A binder for this site on acyl-coenzyme A thioesterase 13 faced a mixed chemical problem: covering a largely nonpolar helix and its neighboring strands and loops while accommodating the charged groups among them. The binder here was a nanobody. Every structure and every effect on binding described below came from computation, with nothing measured experimentally.

Target sequence: MLLFIPFLVIQMKLHSATPGKVVCEMKVEEEHTNRGGTLHGGLTATLVDVVSTAALLYTERAAPGVSVDMNITYTSAAKIGEDILITAQILKQGKTLAFATVDLTNKATGKLIAQGRHTKFLGN

Starting nanobody: QVQLVESGGGLVQPGGSLRLSCAASGFTFSILFDLWVRQAPGKGPEWIAVIIFDVPLTRTDSTKGRFTISRDNAKNTLYLQMTSLKPEDTALYYCAKYALDPRGRLRDYRGPGTQVTVSS

The two are predicted to dock like this:
């Protein structure tokens, strides 16, 4: 049986933003999860990409870049109904490359769900 | 099919004002970021203003508070209000949008741009 994944709806709340650091909040809903009711690992990668890009756009240079490398360590599950925080921070931004870290944490407990590293090429 | 079309550019005297528009169509998925970007002759692109989800941010270093980004969701249109225009604001201005495609990948979409020329 071939099933089409429905349109992914991400309703994130911007929790805070400063130059080079963005914290977003998302409630885990059924459309975000696998059949076991836990956040899809692929969506975690999407959140790392989205929120690190937002943090980069919040810098003085504001170049969105192109992904060169993304490394994600998955440490625990996030379940339907949980609120998660996605914290992206630009570690370094040079002329050609930007380096970001992204942590996904349970909002209520602070438990680490996943940690990502994202390197982006800024061009020129 | 996704389409972005800018309008409102033109020739204006120093100190003048312009309102740029970016009409969007064909998006069937969530728009995450809305941007105005300018590119002056011989220079790289410069991001001027952004709406991150629903929160607007205008860069202050290059525009010094003279530019304001806004969005009318009912008309699916993004705006850039520019005031106190200076010759160094002369550039091609284009909108960009970042959205998730149906597979959850972040994609960028750009319009062709509208020319703004500030000269006496």
């Amino acid at each position: 049986m071939l099933l089409f994944i429905p349109f992914l709806v991400i309703q994130m709340k911007l929790h805070s933003a400063t130059p080079g650091k963005v914290v977003c909040e998302m409630k885990v809903e059924e459309e975000h999860t696998n059949r076991g009711g836990t956040l899809h690992g692929g969506l975690t990668a999407t959140l790392v990409d989205v929120v690190s890009t937002a943090a980069l756009l919040y810098t003085e240079r504001a170049a969105p870049g192109v992904s060169v490398d993304m490394n994600i360590t998955y440490t625990s599950a996030a379940k339907i109904g949980e609120d998660i925080l996605i914290t992206a921070q630009i570690l370094k931004q040079g002329k050609t490359l930007a380096f970001a870290t992204v942590d996904l944490t349970n909002k209520a407990t602070g438990k680490l769900i996943a940690q990502g590293r994202h390197t982006k090429f800024l061009g020129n | 099919q996704v389409q972005l079309v800018e309008s409102g550019g033109g020739l204006v005297q120093p100190g003048g004002s312009l309102r740029l528009s970016c009409a969007a169509s064909g998006f069937t998925f969530s728009i995450l970021f809305d941007l105005w970007v300018r590119q002056a002759p011989g220079k790289g692109p410069e991001w001027i203003a952004v709406i991150i989800f629903d929160v607007p941010l205008t860069r202050t270093d290059s525009t010094k508070g003279r530019f304001t980004i806004s969005r009318d969701n009912a008309k699916n249109t993004l705006y850039l209000q520019m005031t106190s225009l200076k010759p160094e604001d002369t550039a091609l201005y284009y909108c960009a949008k970042y959205a998730l495609d149906p597979r959850g990948r972040l994609r960028d979409y750009r319009g062709p741009g509208t020319q703004v020329t500030v000269s006496s």

Residues are numbered sequentially along each chain, not by an antibody convention. Each round was made from, and compared with, the best design so far, called the template.

## Round 1: Y98F

The CDR3 replacement Y98F left predicted affinity about the same, and the template was kept. Both rings rested against target Pro64, although framework Trp47 lost its contact with that proline. The tyrosine hydroxyl apparently contributed little in this setting.

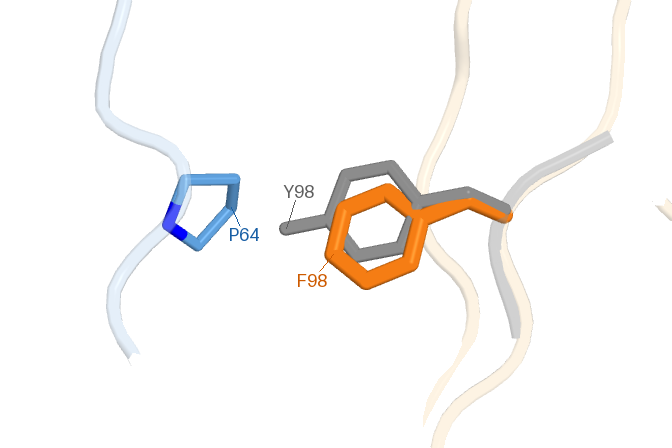
Y98F beside target Pro64, with the old side chain gray, the new one orange and target residues blue. Only one of the repeated predictions is pictured each time, with dashes for its possible hydrogen bonds; the text counts only contacts that most of the models share.

## Round 2: L106Y

With L106Y in CDR3, the modelled interaction got weaker. Leu106 had lain across Asp49, Val50 and Thr53 of the target helix, whereas tyrosine touched only Asp49, forming a hydrogen bond to it. The binder shifted, and its Leu32, Trp47 and Ile52 each lost a contact. The new bond seemingly could not repay the disturbed nonpolar fit.

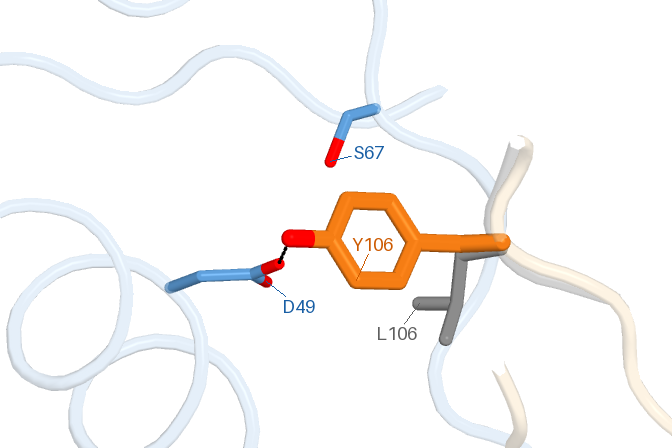
L106Y near target Asp49 and Ser67, with the old binder overlaid on the new pose.

## Round 3: F53V

Predicted affinity decreased with F53V in CDR2. Phenylalanine had reached target Met12, Cys24 and Val50, while valine met only target Met12 and Lys13. Binder Ser30 gained a hydrogen bond to the target backbone, but valine was probably too short to bridge strand and helix.

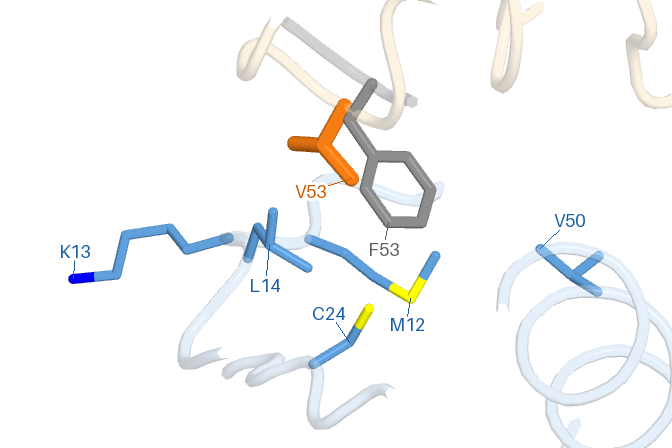
F53V among target Met12, Lys13, Leu14, Cys24 and Val50.

## Round 4: R59S and Y98E

Combining R59S in CDR2 with Y98E made the modelled interaction far weaker. Arg59 had hydrogen-bonded to the backbone of target Glu60, and Tyr98 had touched target Pro64 in the same loop. The variant could not be placed reliably, so its contacts were unknown, and neither replacement could be blamed alone.

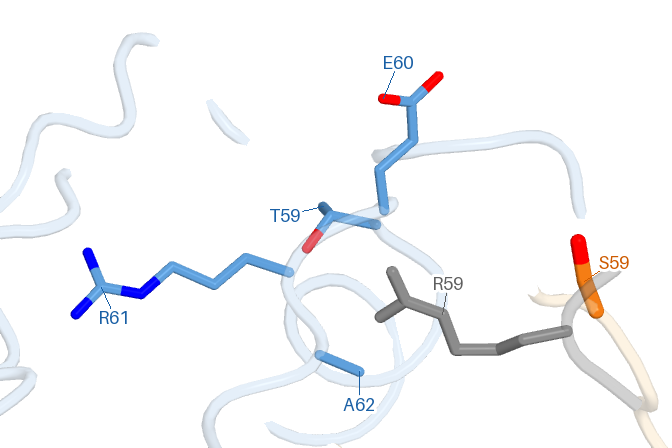
R59S near target Thr59, Glu60, Arg61 and Ala62, with the variant overlaid on the earlier pose.

## Round 5: F29S

F29S in CDR1 increased predicted affinity and entered the template. Phe29 had made no consistent target contact, whereas serine settled against target Pro6. A smaller residue may have let CDR1 approach the target's N-terminal segment more closely.

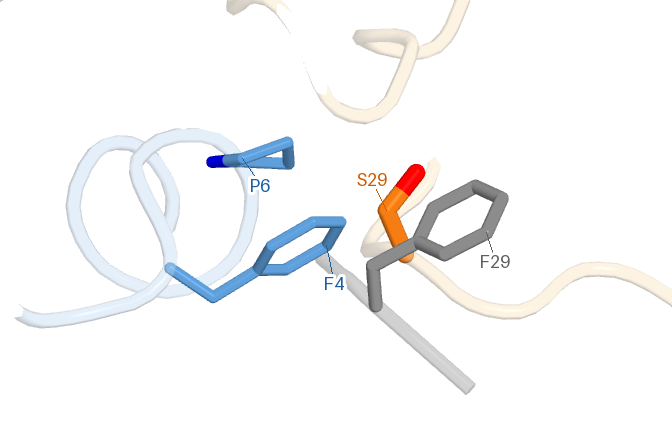
F29S beside target Phe4 and Pro6.

## Round 6: L32P and D108Y

L32P in CDR1 and D108Y in CDR3 together strengthened the modelled interaction, and both were carried forward. Pro32 only grazed target Val50, which leucine had pressed against, while Tyr108 reached target Pro64, where aspartate had lacked a stable partner. Binder Leu106 also gained contact with target Asp49, and binder Asp61 no longer sat close to the like-charged target Glu60. Added ring packing and reduced repulsion were plausible causes, but the credit could not be divided.

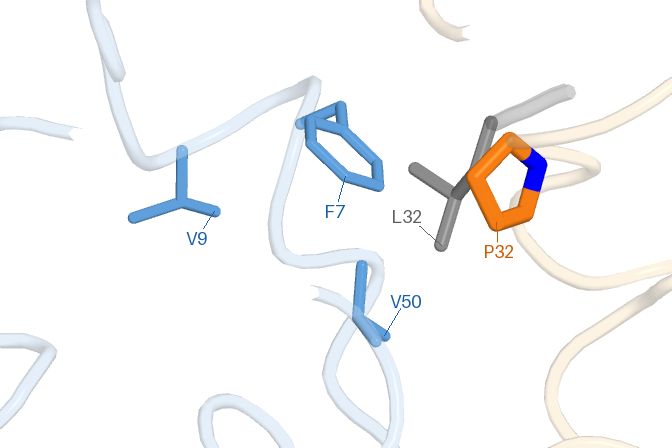
L32P near target Phe7, Val9 and Val50.

## Round 7: G104L

The CDR3 replacement G104L lowered predicted affinity. Leucine preserved glycine's backbone hydrogen bond to target Thr46 and added packing against target Leu8 and Thr46, so the contacts did not explain the loss. Glycine may have allowed a loop shape that leucine strained.

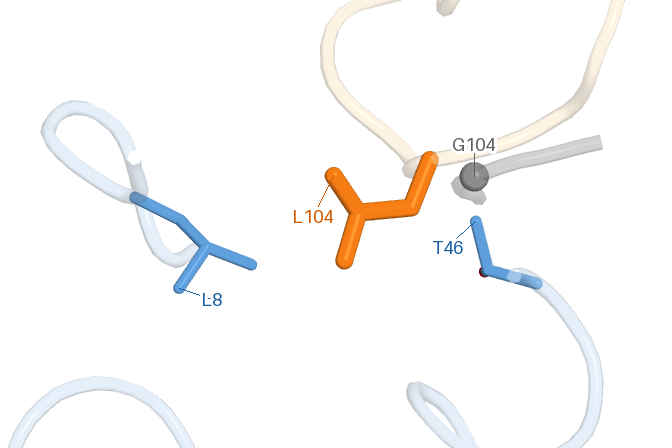
G104L beside target Leu8 and Thr46.

## Round 8: S30R and R105K

Predicted affinity fell sharply when S30R in CDR1 was paired with R105K in CDR3. Arg105 had formed a salt bridge with target Asp49 and leaned on target Met70, but lysine only brushed target Asp49 and Ser67. Arg30, unlike the serine, hydrogen-bonded to the backbone of target Ile10. The lost salt bridge was a likely cause, though not an isolated one: lysine keeps arginine's charge but lacks its broad hydrogen-bonding group.

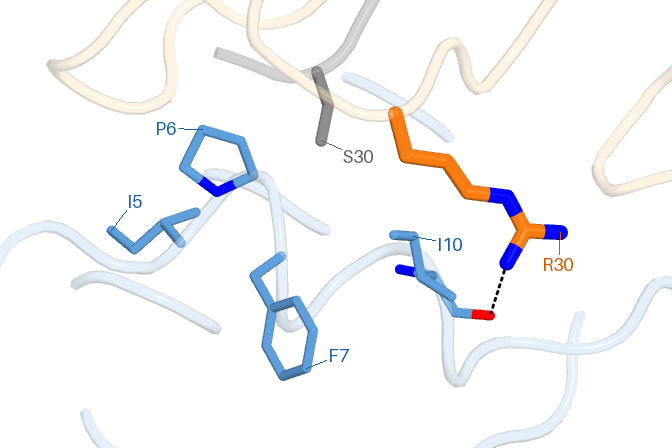
S30R near target Ile5, Pro6, Phe7 and Ile10.

## Round 9: S30T

S30T left the modelled interaction essentially unchanged and was not adopted. Ser30 had no lasting contact in this template, whereas threonine touched target Leu3 and Phe4 and hydrogen-bonded to the latter's backbone. Why these additions brought no benefit was unclear.

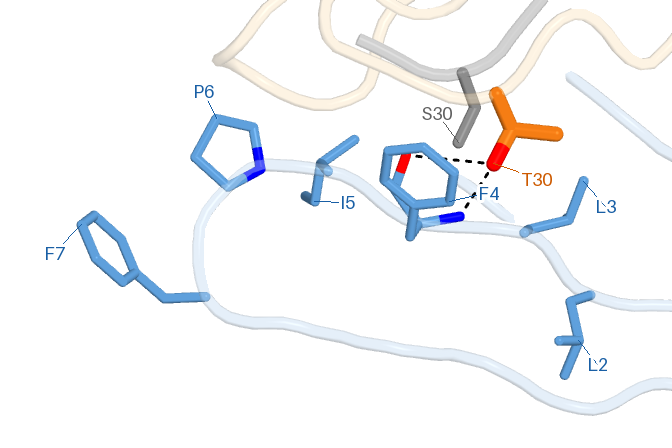
S30T alongside the target stretch from Leu2 to Phe7.

## Round 10: Y98W and Y108D

The modelled interaction weakened with Y98W and Y108D. By now Tyr98 contacted target Thr53 and Pro64 and hydrogen-bonded to the backbone of target Gly65. Tryptophan retained only the proline contact, and the restored Asp108 gave up Tyr108's hold on that same proline. Either extra bulk at 98 or the missing ring at 108 could have been responsible.

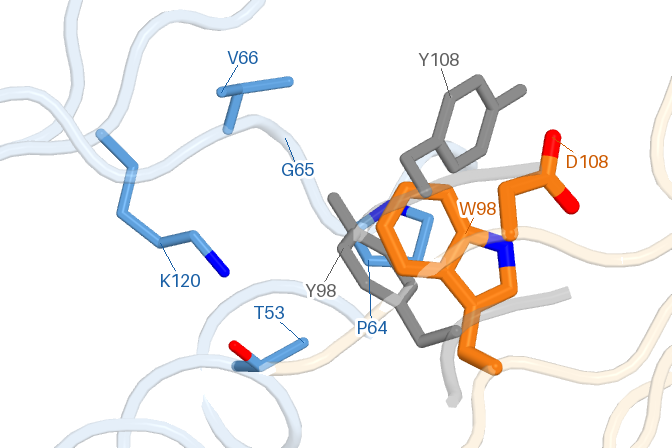
Y98W and Y108D near target Thr53, Pro64, Gly65, Val66 and Lys120.

## Round 11: L106F

L106F caused a large decrease in predicted affinity. Phenylalanine traded target Thr53 for Thr46 and lost leucine's backbone hydrogen bond to target Asp49. The binder moved, its Ile52, Arg59 and Leu100 losing contacts while its Tyr98 gained hydrogen bonds. Both aromatic replacements at 106 had displaced the binder, suggesting a space suited to leucine but too tight for a ring.

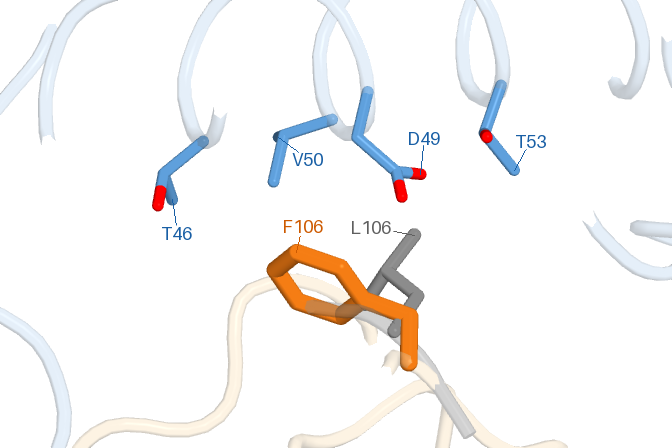
L106F against target Thr46, Asp49, Val50 and Thr53.

## Round 12: Y98I

With Y98I the modelled interaction got stronger, and this variant became the template. Isoleucine kept the contact with target Pro64 but gave up target Thr53 and the hydrogen bond to target Gly65. Contacts alone did not account for the gain. A compact nonpolar side chain may simply have fitted more easily beside the proline.

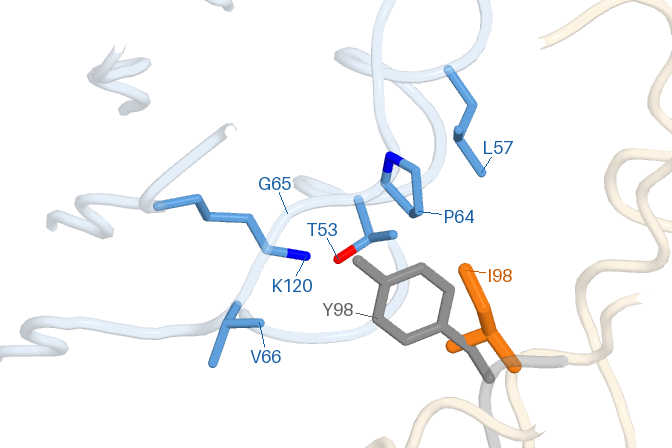
Y98I near target Thr53, Leu57, Pro64 and Gly65.

## Round 13: D54G and R105Y

D54G in CDR2 together with R105Y greatly reduced predicted affinity. Asp54 had scarcely reached target Met1, whereas Arg105 had held the salt bridge to target Asp49. No dependable pose emerged for the variant. As in round 8, suspicion fell on the loss of arginine, but a second replacement again prevented a firm assignment.

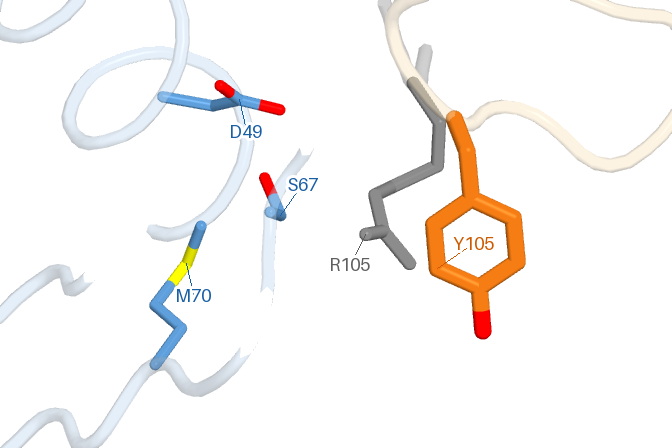
R105Y near target Asp49, Ser67 and Met70.

## Round 14: S29F

Restoring phenylalanine through S29F made the modelled interaction much weaker. Ser29 had been resting on target Ile5, and the ring found no regular partner. Neighboring Ser30 lost the packing on target Leu3 and the hydrogen bonds to the backbone of target Phe4 that it made in this template. Bulk at 29 thus appeared to obstruct the pairing of CDR1 with the target strand.

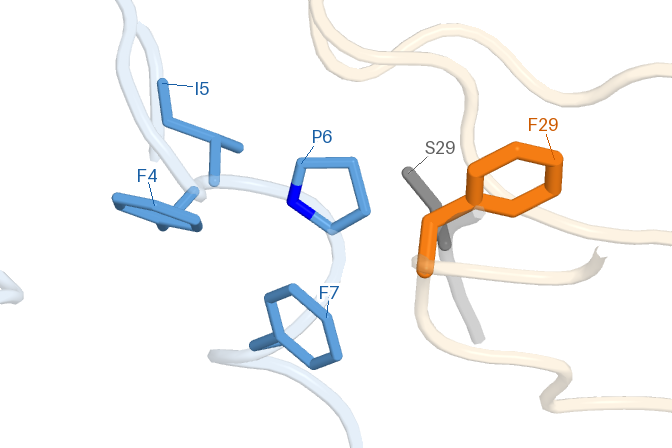
S29F beside target Phe4, Ile5, Pro6 and Phe7.

## Round 15: V55L

Predicted affinity dropped steeply with V55L in CDR2. Valine had only skimmed target Leu14 and Tyr58, and leucine engaged the former more fully. However, binder Phe53 lost target Cys24, and binder Pro102 lost target Pro6. The longer side chain may have improved its own contact at the expense of the wider fit.

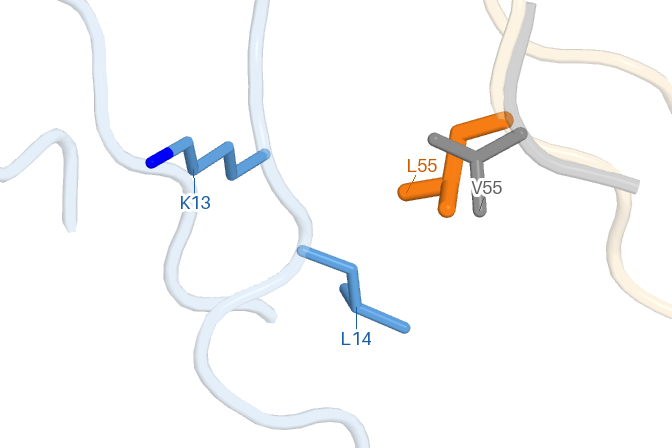
V55L near target Lys13 and Leu14, with the old binder overlaid on the new pose.

## Round 16: G104L

Tried on the newer template, G104L again weakened the modelled interaction. Leucine once more kept the backbone hydrogen bond and touched target Leu8 and Thr46. This time binder Trp47, Leu100 and Pro102 lost contact with target Ala62, Ile5 and Pro6, respectively, although binder Arg59 gained a hydrogen bond. The losses were consistent with leucine distorting CDR3.

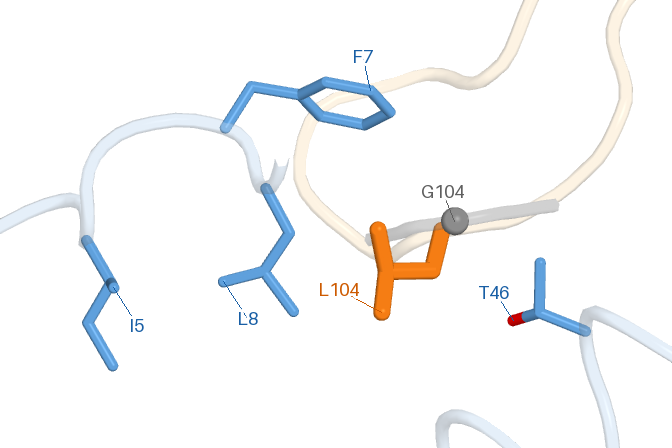
G104L among target Ile5, Phe7, Leu8 and Thr46.

## The resulting design

The best design overall was the template from round 12, carrying F29S, L32P, Y98I and D108Y. Its predicted affinity was far higher than that of the starting nanobody, and its interface was modelled with confidence.

Final nanobody: QVQLVESGGGLVQPGGSLRLSCAASGFTSSIPFDLWVRQAPGKGPEWIAVIIFDVPLTRTDSTKGRFTISRDNAKNTLYLQMTSLKPEDTALYYCAKIALDPRGRLRYYRGPGTQVTVSS

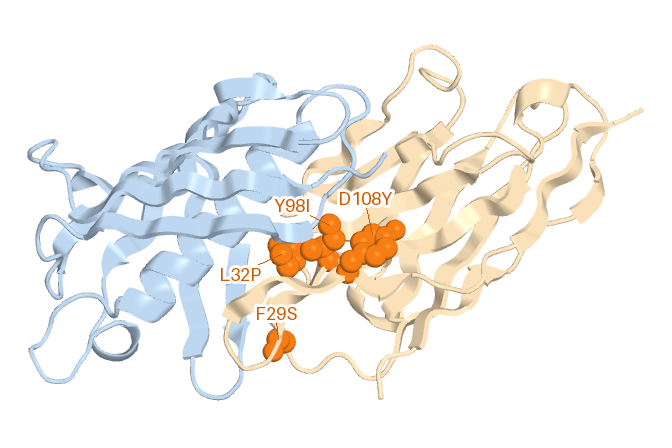
The whole final complex, with the target pale blue, the binder pale orange and side chains that differ from the start as orange spheres.

The predictions favor a binder that covers the target helix from Val50 to Tyr58 with nonpolar side chains, supplied here by Phe33, Ile52, Phe53 and Leu106. Beside that patch, they favor glycine at binder position 104, hydrogen-bonded to target Thr46, and probably arginine at 105 to pair with target Asp49. Target Pro64 is best met by binder Trp47, a compact isoleucine at 98 and possibly tyrosine at 108, which was never tested alone. A small residue at 29 appears to let binder Ser30 pair with the backbone of target Phe4.

The predictions disfavor aromatic rings at binder positions 29 and 106, leucine at 55 or 104, and shrinking Phe53 to valine. On this target, an added contact is unlikely to raise predicted affinity if it disturbs the packing around it.